# Fitting a nanobody to a bacterial SRPBCC family protein

The starting design is a 121-residue nanobody that sits against a bacterial SRPBCC family protein, covering a helical stretch and reaching into neighboring loops and strands. Every structure and binding effect described here is computed, not measured.

Target sequence: MKVFSKIDINKSVNEIINLIKSPNNLEKFHPFCKTNTIDVWNEYNKIDYVNYYSGKSYKRQFTNINANGYTLDIYEDRKLATITWTVTSINNKSFIEITADLNMPYSLKIINLIIFHVYVKHVMKNYLNAVTKGLKMYMETKEIIHEDQFGKHIWYSAY

Starting nanobody: QVQLVESGGGSVQAGGSLRLSCAASGVTRSILLEGWFRQAPGKQREFVAAIFVENGSTYYADSVKGRFTITRDNAKNTMYLQMDSLKPEDTAVYYCNADNMPGLSNYPEYWGQGTQVTVSS

Co-folded model of the target and the binder:
């Protein structure tokens, strides 16, 4: 069950790639990330945490790092989703796409389908759109994105 | 904790009607989706109907569309299943269900103990 956000960024592919592969990078542009802390950060193994203003914390295990971006798995008590960050260039315009492939948790498939399509899809789309917008704004203006700069999120903001 | 209690089950002739109730108690404003499932002997539990609490949107299994109606009384925290034009294949234990998803990793789901519906020819 997939959700994505895609946005153009007026920077080169290499500039975008260099940022999103940097340690602690979410702290600069992610409007819901309080801290982006490192567990393991070397050439072949990357593990970090996104610590949200809500108090939630997800472990990010990078699984495929390539020239165009990366794929990672996110965990709390179990694997929650696979996330793919892809940077492309089309007609000399750079794009970032973030896709979340959610591991919906209910044992009954129909509950997962209903809750995803009527609720989770929209909640996650709102989340991903705020992240891609934050990345664009940070890269194009050099201004750090502040807590909830594009509105609160029901799962990840402090209340 | 949410607690769910079904009532209204019983026996009826084919073509008859029954109305099931599911009363919810506890921290009910955290409920996102409520529904009915059924299980006949020797079969897997199957979906019957659901209602999205926030906006009242309803969902039905194909086998019950046009015959069953799910509703919710928000003041009483009670969900209803009106079952009309009952058929012998509707015979099952009926379970109410309540679900929430306050995050990707937290997915509380609640089930009633079930109520028997028997439809005789």
């Amino acid at each position: 069950m997939k959700v994505f956000s895609k946005i153009d960024i007026n920077k080169s592919v290499n500039e975008i790639i260099n940022l999103i592969k940097s340690p602690n990078n979410l702290e600069k542009f992610h409007p819901f990330c309080k801290t982006n802390t490192i567990d393991v950060w070397n050439e072949y193994n990357k593990i970090d945490y996104v610590n949200y203003y809500s108090g939630k914390s997800y472990k990010r295990q990078f699984t495929n790092i390539n020239a165009n971006g990366y794929t990672l798995d996110i965990y709390e008590d179990r694997k929650l989703a696979t996330i793919t960050w892809t940077v492309t260039s089309i007609n000399n315009k750079s794009f970032i796409e973030i896709t979340a492939d959610l591991n919906m948790p209910y044992s009954l498939k129909i509950i997962n389908l209903i809750i995803f399509h009527v609720y989770v899809k929209h909640v996650m789309k709102n989340y991903l759109n705020a992240v891609t917008k934050g990345l664009k704004m940070y890269m194009e203006t050099k201004e750090i994105i502040h807590e909830d700069q594009f509105g609160k999120h029901i799962w990840y903001s402090a209340y | 904790q949410v607690q769910l209690v079904e009532s209204g089950g019983g026996s009826v002739q084919a073509g008859g009607s029954l109305r099931l109730s599911c009363a919810a108690s506890g921290v009910t404003r955290s409920i996102l989706l409520e529904g009915w499932f059924r299980q006949a002997p020797g079969k897997q539990r199957e979906f019957v109907a659901a209602i999205f609490v926030e906006n009242g949107s309803t969902y039905y299994a194909d086998s019950v569309k046009g015959r069953f109606t799910i509703t919710r009384d928000n003041a009483k925290n009670t969900m209803y299943l009106q079952m009309d034009s009952l058929k012998p294949e509707d015979t099952a234990v009926y379970y109410c269900n309540a679900d929430n998803m306050p995050g990707l990793s937290n997915y509380p789901e609640y089930w009633g103990q079930g109520t028997q519906v028997t439809v005789s020819s």

Numbering runs sequentially along each chain, without an antibody scheme. The binder's CDR1 (L32, L33), CDR2 (F52, Y59) and framework (F37, F47, W111) cover target L108, I110, I111, I114, I115, V118 and Y119. CDR3 runs past target Y106 toward E76, L80 and W155.

Each round makes swaps in the binder and compares the result with the reference, the best design so far.

## 1. G103A + E109L

What happens when CDR3 takes G103A + E109L? Predicted binding is much weaker. Binder G103 only grazes target K56 and W155, while E109 rests against target Y106. The variant has no reliable pose, so contacts cannot explain the loss.

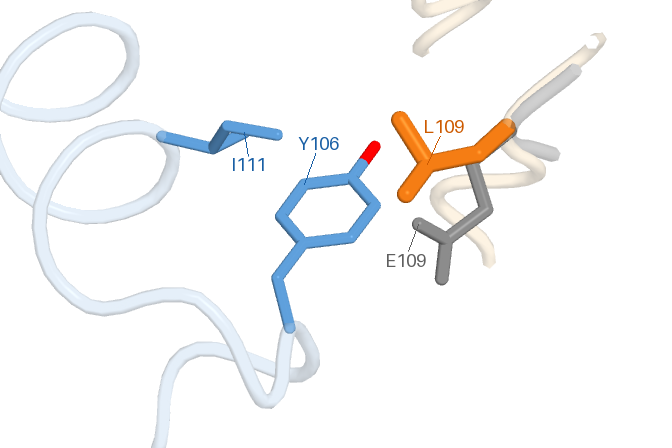
E109L near target Y106 and I111, with the old side chain gray, the new one orange and target residues blue. Dashes in these pictures mark polar contacts in a single prediction; the discussion ignores those that don't recur across predictions.

## 2. Y59I + S105Y

How does Y59I + S105Y, spanning CDR2 and CDR3, fare? It is predicted to bind far more weakly. Binder Y59 covers target I114 and V118, and S105 hydrogen-bonds to target E76. Shrinking one or enlarging the other could spoil the fit, but the variant's placement is too uncertain to tell.

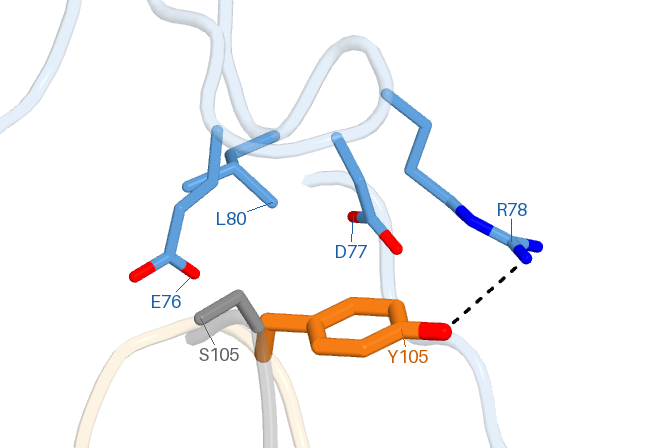
S105Y beside target E76, R78 and L80.

## 3. L33W + Y59M

What about L33W + Y59M, in CDR1 and CDR2? Predicted binding weakens sharply. Binder W33 keeps target I115 but trades I114 for Y106 and I111, and M59 lets go of target V118. Binder N100 also loses its backbone hydrogen bond to target Y106. The bulky tryptophan may crowd its neighbors, though either swap could be responsible.

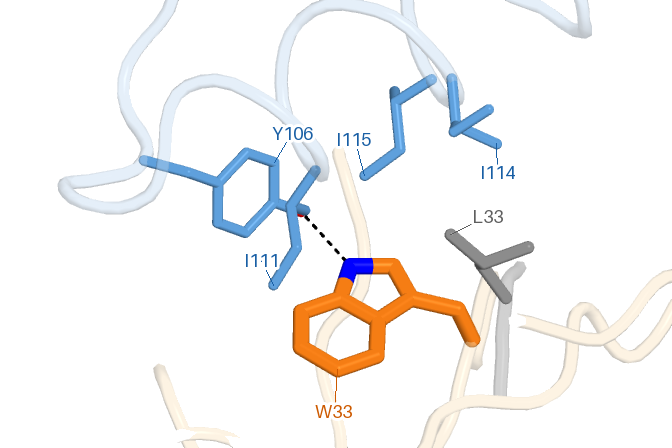
L33W among target Y106, I111, I114 and I115.

## 4. S105D

What does S105D do in CDR3? Predicted binding is stronger, and this becomes the reference. In place of serine's hydrogen bond to target E76, aspartate forms a salt bridge with target K56 and a hydrogen bond to target Y58. These apparently outweigh the repulsion from E76, which stays close.

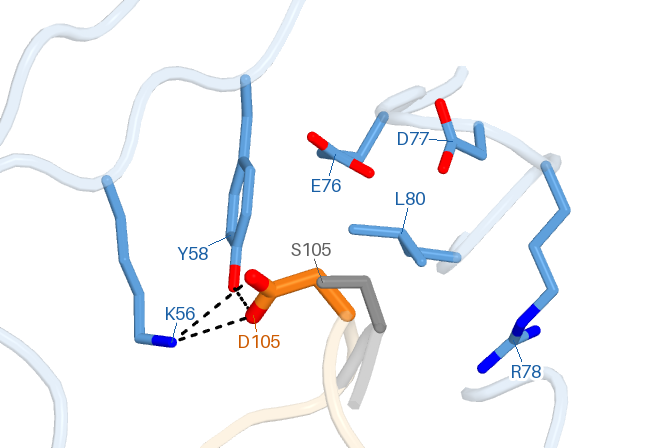
S105D with target K56, Y58, E76 and L80.

## 5. Y59M + N97V

How does Y59M + N97V, in CDR2 and CDR3, compare? Binding is predicted to be much weaker. In the reference, binder Y59 lies against target I114 and N97 just brushes target I111. With no dependable pose for the variant, the cause stays open.

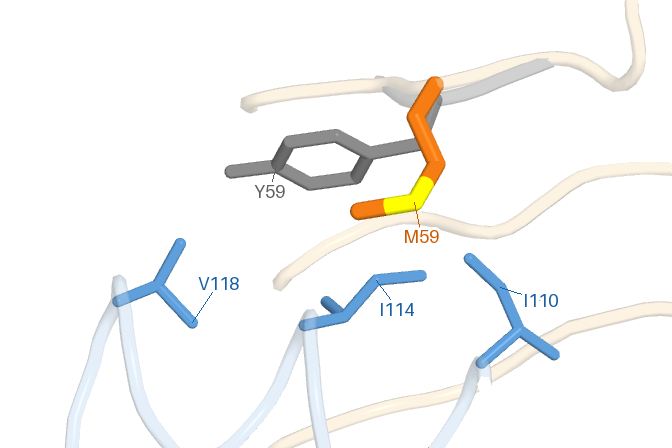
Y59M near target I110, I114 and V118, with the variant laid onto the earlier design's pose.

## 6. S57N + Y107P

What follows from S57N + Y107P, again in CDR2 and CDR3? The prediction is far weaker binding. Binder position 57 has no lasting target contact either way, and P107 touches target P105 and Y106 as tyrosine did. Binder M101 shifts toward the target helix, and D105 stops packing against target K56. Proline may distort the loop, but the contacts explain little.

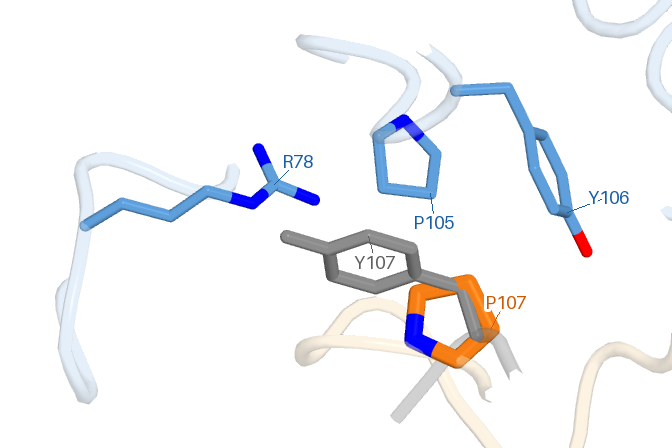
Y107P beside target P105 and Y106.

## 7. L104F + Y107N

Where does the CDR3 pair L104F + Y107N lead? To much weaker predicted binding. Binder L104 nestles among target L80, L102 and W155, while Y107 covers target P105 and Y106. The variant cannot be placed with confidence, leaving the fate of both patches unknown.

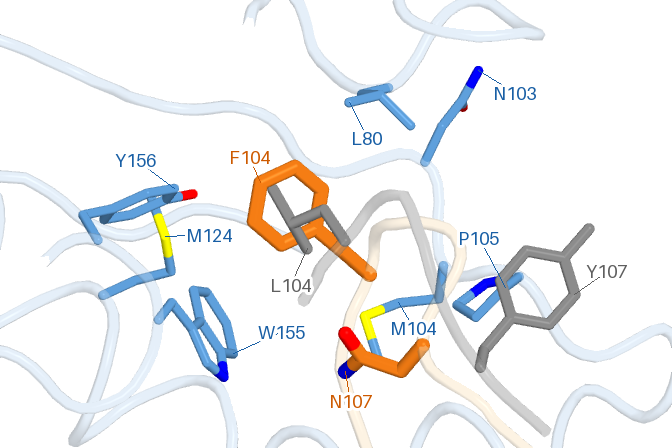
L104F + Y107N near target L80, P105 and W155.

## 8. N100D

What is the effect of N100D in CDR3? Predicted binding is weaker. Binder N100 makes a backbone hydrogen bond to target Y106, which aspartate hardly reaches, and neighboring M101 leaves target M104 and P105. Despite the similar shape, the added charge seems to unsettle this stretch of loop.

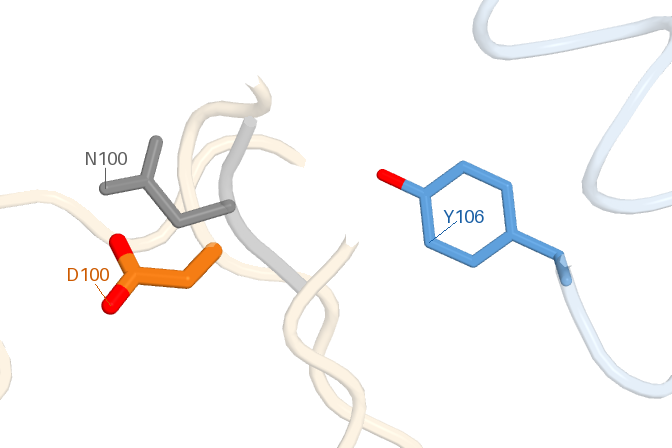
N100D next to target Y106.

## 9. L104F

And L104F by itself? Predicted binding is about the same, and the reference stays. Phenylalanine keeps leucine's contacts, including the backbone hydrogen bond to target R78, and adds target M104 and V120. Losses elsewhere, such as binder F52 leaving target Y119, may offset this. Round 7's drop therefore points to Y107N or to the combination.

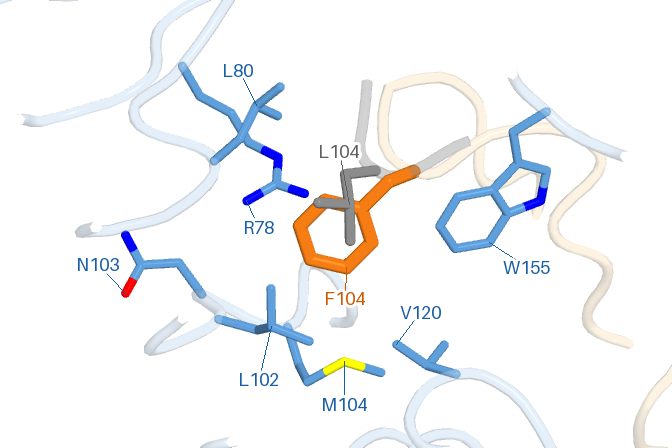
L104F among target L80, L102, M104, V120 and W155.

## 10. P102R + P108N

What comes of P102R + P108N, both in CDR3? The pair gives stronger predicted binding and enters the reference. Binder R102 makes a backbone hydrogen bond to target K56, which proline only skimmed, while position 108 remains at the edge of target Y106. Binder M101 moves its backbone hydrogen bond from target W155 to Y119. Removing prolines may let the loop settle, though neither swap can be credited alone.

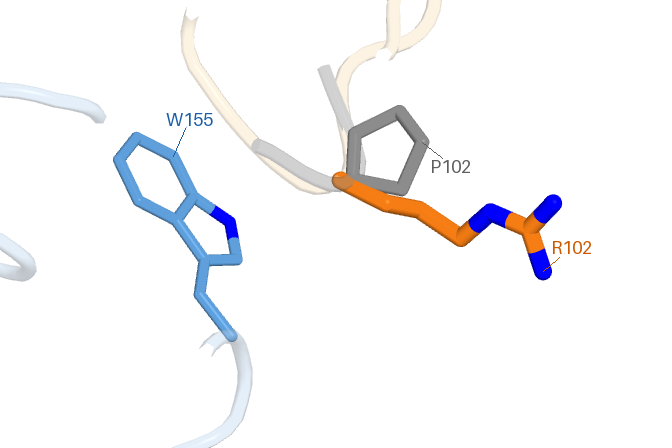
P102R near target W155.

## 11. N108W + E109Q

How does CDR3 respond to N108W + E109Q? Predicted binding becomes far weaker. Binder W108 now lies against target Y106, Q109 loses that contact, and the whole nanobody shifts. Binder L33 leaves target I114 and I115, and F37 leaves target L108. The new aromatic contact seems to come at the expense of the fit along the helix.

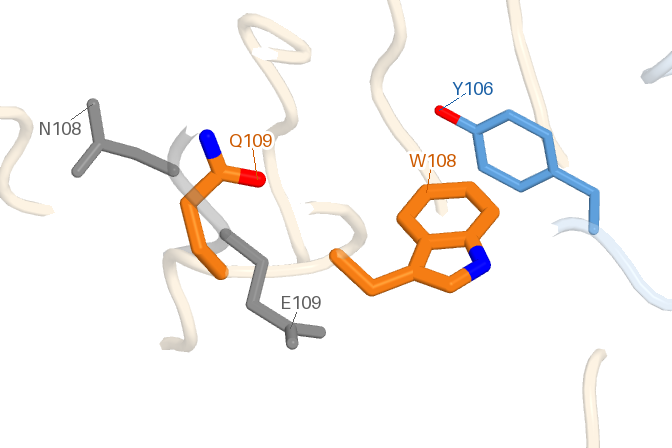
N108W + E109Q near target Y106, with the old binder laid onto the new pose.

## 12. L104Y

What if CDR3 carries L104Y? It is predicted to bind more weakly. Tyrosine hydrogen-bonds to the backbone of target L80 and N103, but leucine's backbone bond to target R78 disappears. Binder D105 gives up target K56 and Y58 for a salt bridge with R78. Since phenylalanine was tolerated in an earlier reference, the hydroxyl may be what pulls the loop aside.

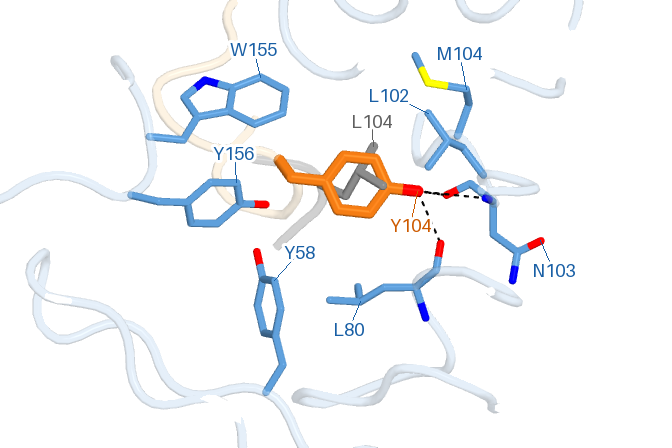
L104Y among target L80, L102, N103 and W155.

## 13. R102L

What does R102L mean for CDR3? Predicted binding is essentially unchanged, so arginine stays. Leucine makes the same backbone hydrogen bond to target K56, suggesting that this position contributes through its main chain and needs no positive charge.

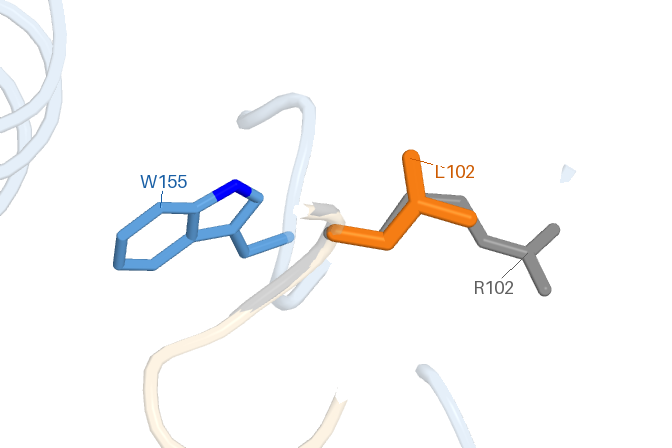
R102L near target W155.

## 14. D105F + N108L

How do things stand with D105F + N108L in CDR3? Much weaker binding is predicted. Binder F105 lies against target L80, N103 and P105, abandoning aspartate's bonds to K56 and Y58, and binder L104 loses its bond to target R78. Binder position 108 still scarcely meets the target, so losing the polar anchor is the likelier cause.

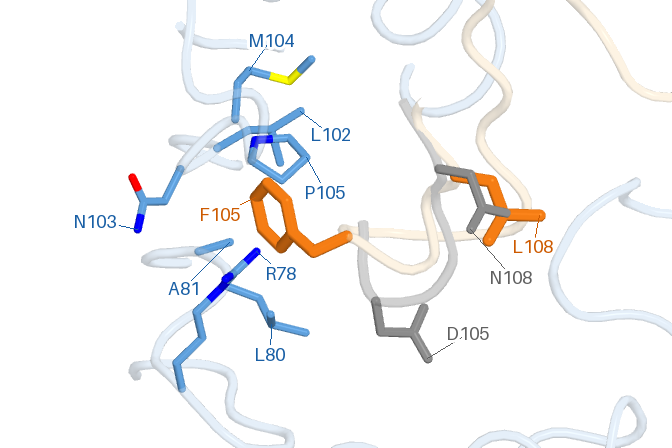
D105F + N108L near target L80, N103 and P105.

## 15. D99E + N106D

What do the CDR3 swaps D99E + N106D bring? Predicted binding is stronger, and both join the reference. Binder E99 touches target Y106, I111 and I115 just as aspartate did. Binder D106 turns a glancing contact with target K56 into a second salt bridge, alongside that of D105. This charge pairing plausibly explains the gain, though the swaps are not tested separately.

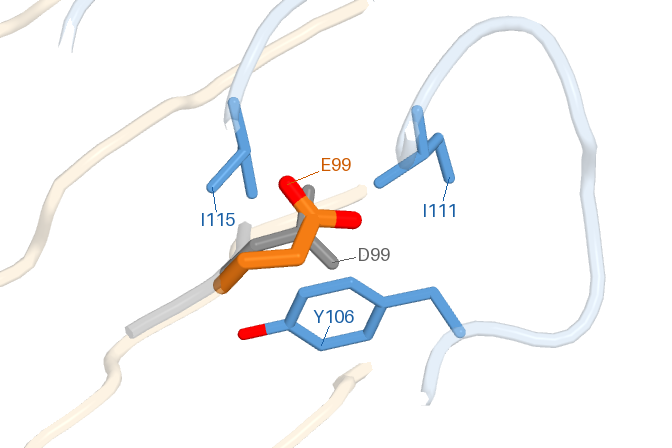
D99E beside target Y106, I111 and I115.

## What the target wants

The best design carries D99E + P102R + S105D + N106D + P108N. Its interface is confidently modelled, and its predicted binding is far stronger than the start's.

Final nanobody: QVQLVESGGGSVQAGGSLRLSCAASGVTRSILLEGWFRQAPGKQREFVAAIFVENGSTYYADSVKGRFTITRDNAKNTMYLQMDSLKPEDTAVYYCNAENMRGLDDYNEYWGQGTQVTVSS

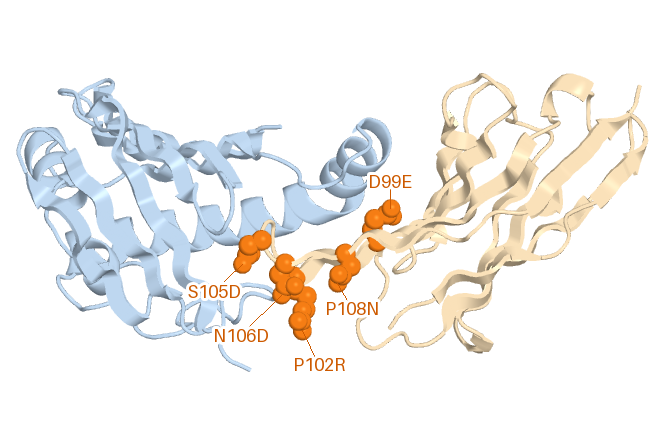
The final complex, with the target pale blue, the binder pale orange and side chains that differ from the start as orange spheres.

The predictions favor keeping binder L32, L33, F37, F47, F52, Y59 and W111 as a hydrophobic cover over the target's L108 to Y119 stretch. Every variant replacing binder Y59, Y107 or E109 is predicted to bind much more weakly, though each carries a second swap.

In CDR3, they favor aspartates at 105 and 106 facing target K56, and leucine or phenylalanine at 104 against target L80, L102 and W155. Binder N100 and M101 supply backbone bonds to target Y106 and Y119, while position 102 accepts arginine or leucine.

The predictions discourage aspartate at binder position 100 and tyrosine at 104. With less certainty, because the swaps come in pairs, they also argue against aromatic rings at 105 and tryptophan at 33 or 108.